Client: Which surface of the target, the Pseudomonadota phage transcriptional regulator AlpA, does my nanobody cover?

Target: MHVVHSARPVVPRDRLLRLSDVEAATGCKKSTIYKLMKEGKFPACVRITSRMVAWPETAVLTWVQARIQGQQVA

Starting nanobody: EVQLVESGGGLVQPGGSLRLSCAASGYTLDDYAVGWYRQAPGKGREFVAAINYKGTTLYADSVKGRFTISRDNSKNTVYLQMNSLRAEDTAVYYCAAYNFSYGDETYWGQGTQVTVSS

Co-folded model of the target and the binder:
């Protein structure tokens, strides 16, 4: 499964994560992920096929890192 | 209170194996994802592997096929089995526990040194 042109800049090493991968990375349930996306508080997904979406790995891990560091600092 | 403690680090030859442990006290890991991150000297922190509450895993490409993350909720511990170690795996390894469905709380361990050297 490959990204054809879902992202703006070149992302040669940025793989796409499926929902289960995002659940693994964030610890969130599916419903929480979609709620956060609806609220603009989580990276947008990209469409792989008419029925499948995925998330850029860099975006998801950056989101996780920002929350981890913010919580640790606070 | 709530603590994570990493163990299992050490000095190993290239091609060798180590098993890291991340044990929690003061809370259970049952509802948490646990991630392993590593930081080599002079470099930024790098994602290694994660496992969520359902046992779903994610690996960085650089370790896929060599590292295996697992959890044992009866022991409140997450493991990282590291096989076929290379010099570039040398780093301090940290575990973190979090579930961003429950809030923004993140718990970190103190880190354990892994050195791969001939």
């Amino acid at each position: 499964m490959h990204v054809v042109h879902s992202a703006r800049p070149v992302v040669p090493r940025d793989r796409l994560l499926r929902l289960s991968d995002v659940e693994a990375a964030t610890g969130c349930k599916k419903s929480t992920i979609y709620k956060l996306m609806k609220e603009g508080k989580f990276p947008a997904c990209v469409r792989i096929t008419s029925r499948m979406v995925a998330w850029p790995e860099t975006a998801v891990l950056t989101w996780v890192q920002a929350r981890i560091q913010g919580q640790q600092v606070a | 209170e709530v603590q994570l403690v990493e163990s299992g680090g050490g000095l190993v030859q290239p091609g060798g194996s180590l098993r890291l442990s991340c044990a929690a006290s003061g809370y259970t890991l049952d509802d948490y994802a646990v991630g392993w991150y590593r930081q080599a000297p002079g470099k930024g922190r790098e994602f290694v592997a994660a496992i969520n509450y359902k046992g779903t895993t994610l690996y960085a490409d650089s370790v896929k096929g060599r590292f295996t993350i697992s959890r044992d909720n009866s022991k409140n511990t997450v493991y990282l089995q590291m096989n076929s170690l290379r010099a570039e795996d040398t780093a301090v390894y940290y575990c973190a526990a979090y579930n961003f469905s429950y809030g923004d709380e993140t718990y970190w361990g103190q880190g354990t040194q892994v050195t791969v050297s001939s």

Consultant: Mostly two helical stretches, around target Ala24 and Ile68, and their neighboring loops. Numbering is sequential along each chain, not by an antibody scheme. All structures and binding changes here are computed predictions, not observations.

Client: Is this binder improved by Gly103Asp?

Consultant: It appears not; predicted binding is about the same. This CDR3 glycine only grazes target Arg67, and aspartate finds no lasting partner. The starting design remains the template, the best so far.

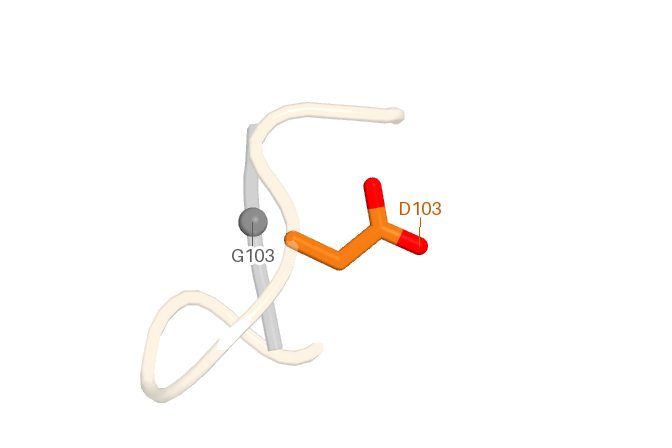
Gly103Asp, with the old residue gray and the new orange; target residues, blue in these close-ups, are too distant to appear here. These views use one predicted model apiece and draw its polar contacts as dashes; only those that persist from model to model count as bonds in the text.

Client: Would ordering Asp104Ile give me a better binder?

Consultant: No, a predicted equivalent, so the template stands. Isoleucine gives up a salt bridge to target Arg67 and merely brushes Gln71, suggesting that the bridge is dispensable.

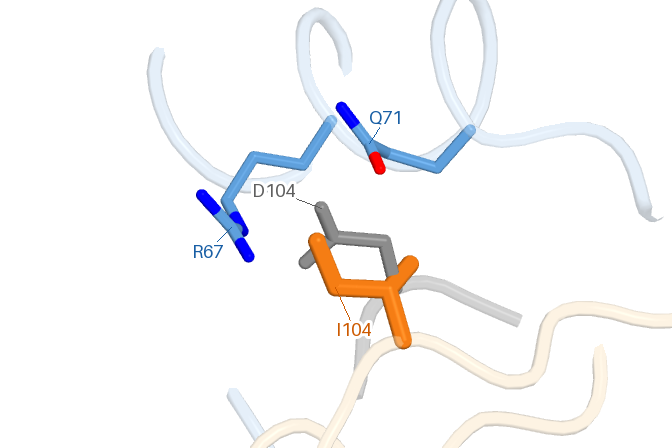
Asp104Ile with target Arg67 and Gln71.

Client: Would Ser101Tyr be a gain or a loss?

Consultant: Neither, by prediction, and serine stays. Tyrosine still rests against target Thr32 but loses the hydrogen bonds to it and the Lys29 backbone. New packing between binder Leu58 and target Ala25 may compensate.

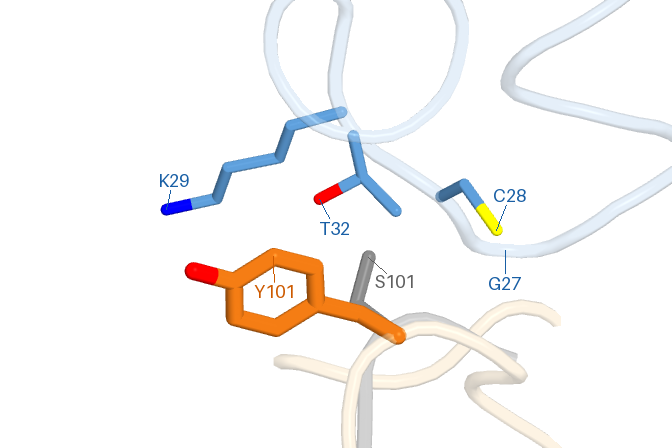
Ser101Tyr with target Lys29 and Thr32.

Client: I'd welcome your opinion on whether Ala33Phe pushes affinity up or down.

Consultant: Down, the prediction says, so alanine stays. This CDR1 residue lightly touches target Ala24, Thr26 and Gly27. A ring may not fit there, though the variant's placement is too uncertain to tell.

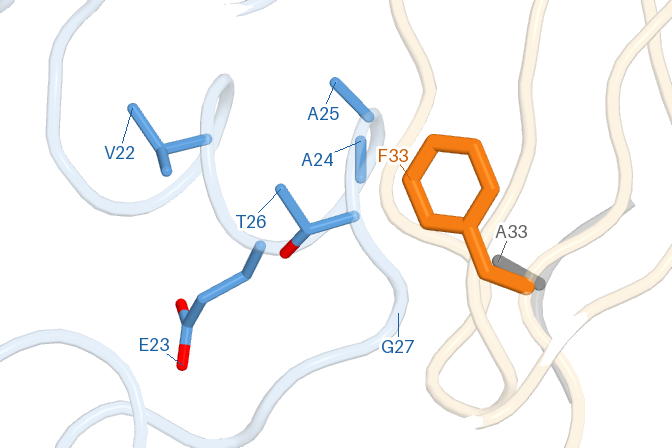
Ala33Phe laid onto the template's pose, with target Ala24, Thr26 and Gly27.

Client: Does Tyr98Gln hurt binding?

Consultant: Yes, it is predicted to, and is dropped. The CDR3 tyrosine hydrogen-bonds to the backbone of target Ala25 and lies against Thr26 and Ile68, linking both helical stretches. Glutamine probably cannot replace that ring, but its pose is unreliable.

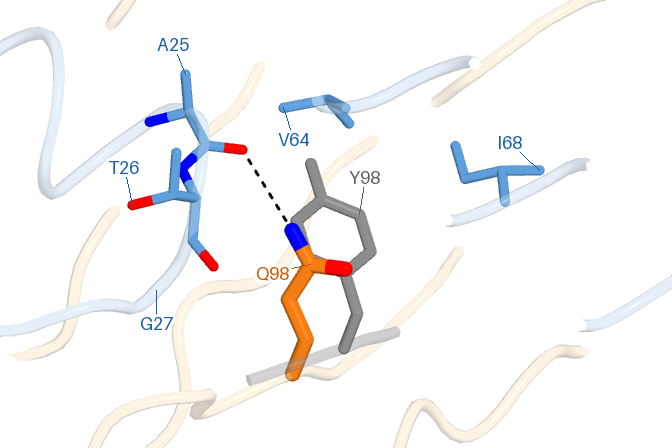
Tyr98Gln with target Ala25, Thr26 and Ile68.

Client: Does Asp104Tyr improve the binder?

Consultant: It appears so; predicted binding strengthens, making this the template. The contacts don't explain it: the salt bridge to target Arg67 goes, tyrosine gains no stable partner, and binder Phe100 leaves target Thr26. Isoleucine also removed the charge without benefit, so the ring itself may matter.

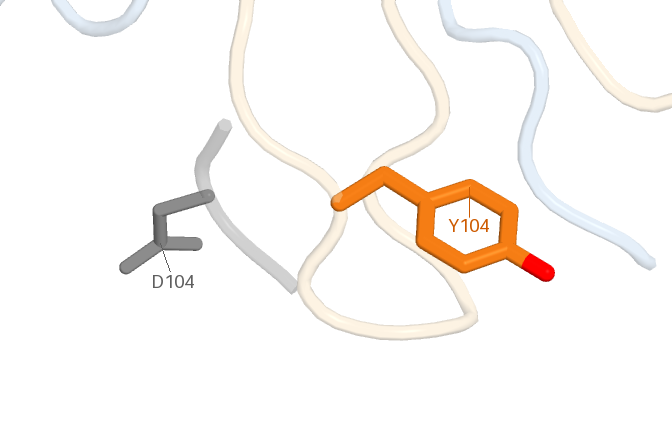
Asp104Tyr, with the old binder laid onto the new pose.

Client: Would I get a better binder by ordering Asn52Arg?

Consultant: No, a worse one by prediction, so asparagine stays. It sits in CDR2 against target Glu23 and Ala24, hydrogen-bonding to the Glu23 backbone. Arginine keeps only the Glu23 packing and forms no salt bridge, while neighboring binder Tyr53 loses target Lys29. It may be too long for this spot.

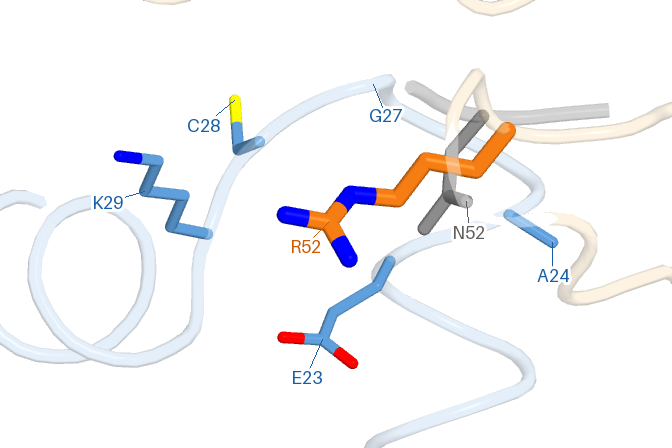
Asn52Arg with target Glu23, Ala24 and Lys29.

Client: Is Ile51Asp a gain or a loss?

Consultant: A large predicted loss, with no trustworthy pose, so it is discarded. The isoleucine hardly reaches target Ala24. This position usually faces a nanobody's core, where a charge could unsettle CDR2.

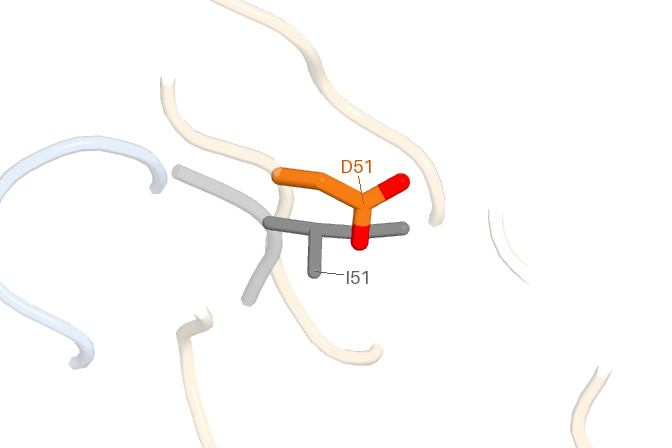
Ile51Asp, with no target residue near enough to draw.

Client: In your opinion, does Tyr59Ala move affinity up or down?

Consultant: Up, as modelled, and it joins the template. Both residues hydrogen-bond to target Arg15 through their own backbone, which needs no ring. Why alanine does better is not evident from the contacts.

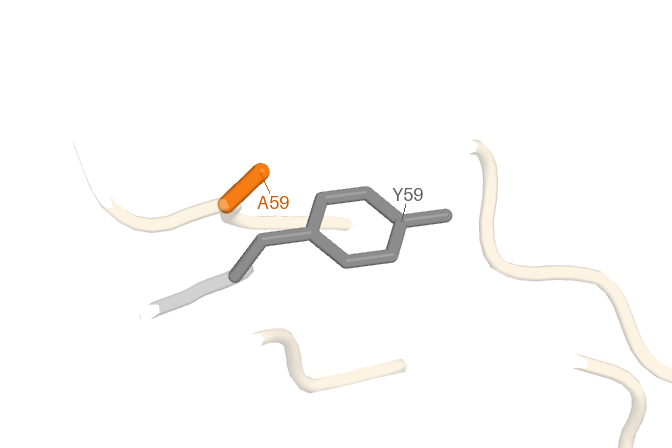
Tyr59Ala, with no target residue drawn.

Client: Does Asn52Asp harm binding?

Consultant: Yes, severely in the prediction, so the template holds. Aspartate still touches target Ala24 but loses Glu23. Unlike asparagine, it cannot donate a hydrogen bond to that backbone, and its charge probably repels the glutamate.

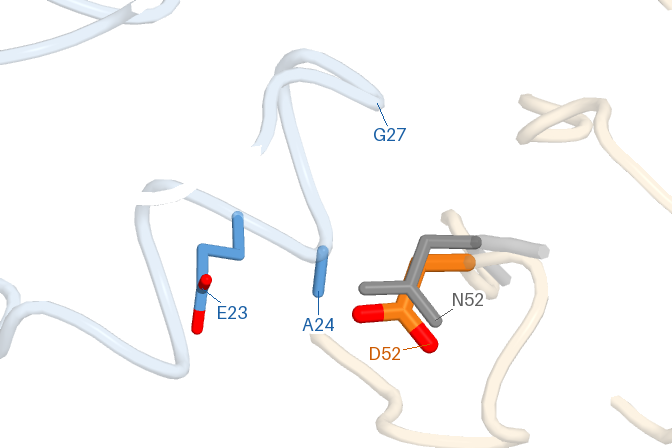
Asn52Asp with target Glu23 and Ala24.

Client: Is the binder improved by Thr106Ser?

Consultant: It appears so, by a large predicted margin, and this becomes the template. Threonine packs only against target Ile68. Serine keeps that and adds packing and two hydrogen bonds with Gln71, one between backbones. The backbones of binder Asn99 and Tyr104 also bond to Gln71, and binder Glu105 meets target Val73. Losing a methyl may let CDR3 settle here, at the price of binder Ser101's bonds to target Lys29 and Thr32.

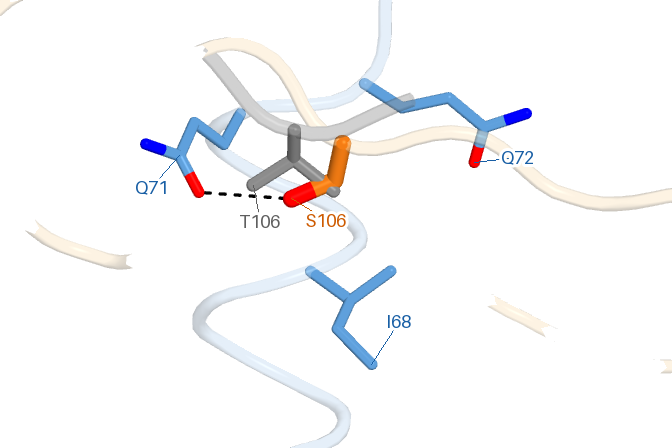
Thr106Ser with target Ile68, Gln71 and Gln72.

Client: Would ordering Tyr104Ile get me something better?

Consultant: No, a far weaker binder is expected, so tyrosine stays. Isoleucine loses the backbone bond to target Gln71, as do binder Asn99 and Ser106. That suggests tyrosine supports the loop's shape.

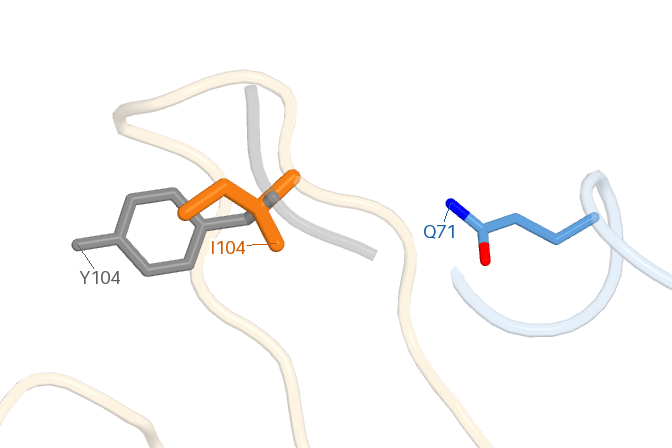
Tyr104Ile with target Gln71.

Client: Would Phe100Thr be a gain or a loss for binding?

Consultant: A heavy computed loss, and it is set aside. The CDR3 phenylalanine nestles among target Trp63, Val64, Arg67 and Ile68. Threonine instead touches Cys28 and bonds to the Gly27 backbone. Binder Tyr104 moves onto target Trp63 and Arg67, apparently without making up for the missing ring on this largely hydrophobic patch.

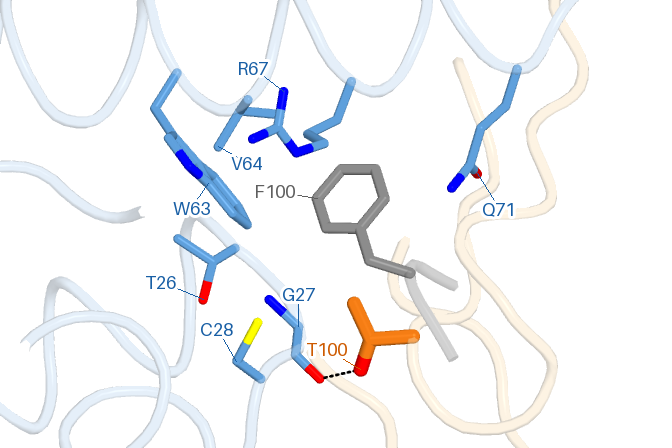
Phe100Thr with target Gly27, Cys28, Trp63, Val64 and Arg67.

Client: What's your view on Ile51Leu: affinity up or down?

Consultant: Sharply down in the prediction, so isoleucine stays. The faint contact with target Ala24 goes, the binder shifts, and CDR3 loses contacts with target Val64, Gln71 and Val73. Since leucine is hydrophobic too, isoleucine's particular shape probably matters.

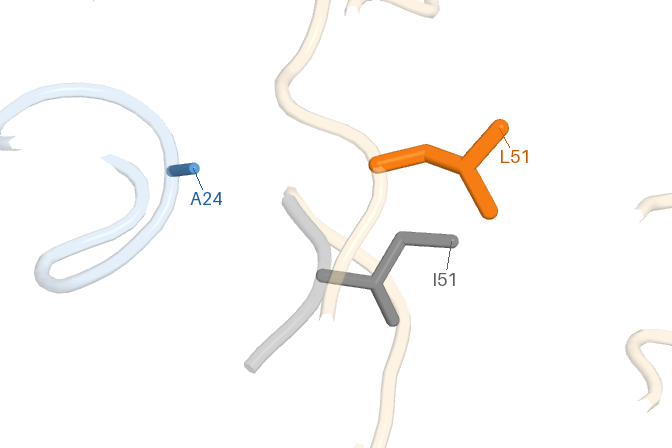
Ile51Leu with target Ala24.

Client: Does Tyr104Ser hurt binding?

Consultant: Yes, greatly, as modelled, and it is not kept. Serine retains the backbone bond to target Gln71 and adds a hydrogen bond to Arg67. Yet binder Asn99 and Ser106 lose their backbone bonds to Gln71, again suggesting that tyrosine organizes the loop.

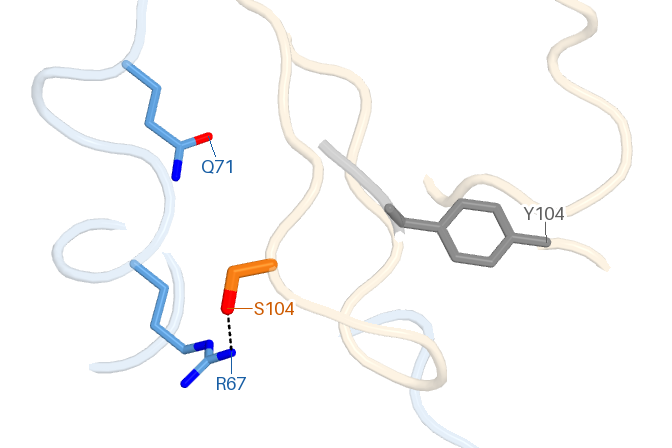
Tyr104Ser with target Arg67 and Gln71, the old binder laid onto the new pose.

Client: Is the template improved by Leu58Phe?

Consultant: It appears not; predicted binding worsens greatly, so leucine stays. Phenylalanine keeps this CDR2 position's contacts with target Leu17 and Asp21 and adds Ala25, Glu57 and Leu61. But binder Asn52 loses packing on target Glu23, and CDR3 loses contacts with Gln71 and Val73. The extra bulk may pry other parts loose.

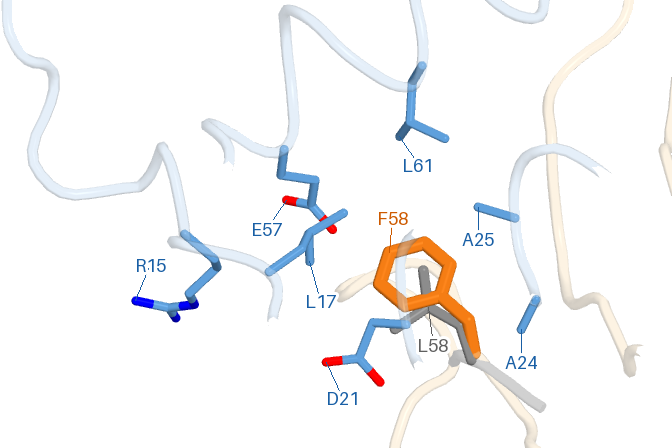
Leu58Phe with target Leu17, Asp21, Ala25, Glu57 and Leu61.

Client: Which design comes out best overall?

Consultant: Tyr59Ala + Asp104Tyr + Thr106Ser, predicted to bind far better than the start, with a confidently modelled interface.

Final nanobody: EVQLVESGGGLVQPGGSLRLSCAASGYTLDDYAVGWYRQAPGKGREFVAAINYKGTTLAADSVKGRFTISRDNSKNTVYLQMNSLRAEDTAVYYCAAYNFSYGYESYWGQGTQVTVSS

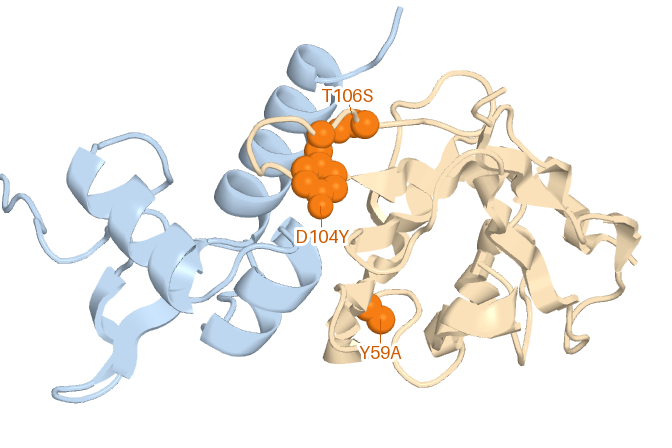
The final complex, target pale blue and binder pale orange, with the changed side chains as orange spheres.

Client: So what does this target want from a binder?

Consultant: The predictions favor aromatic rings at binder positions 98 and 100, covering the patch around target Val64 and Ile68. They favor serine at 106 and tyrosine at 104, which seem to let CDR3 hydrogen-bond around target Gln71.

In CDR2, they favor a compact, neutral hydrogen-bond donor at 52 for the target's Glu23 backbone, leucine at 58 against target Leu17, and isoleucine at 51 as likely support. Alanine suffices at 59, where the backbone makes the bond. Framework Phe47, Asp61 and Trp108 meet target Leu61, Arg15 and Ile68 respectively, though no step tests them.

They argue against phenylalanine at binder positions 33 and 58, either charge at 52, substitutions at 51, and giving up the rings at 98, 100 or 104. Added local contacts can come with weaker predicted binding when the rest of the interface loosens.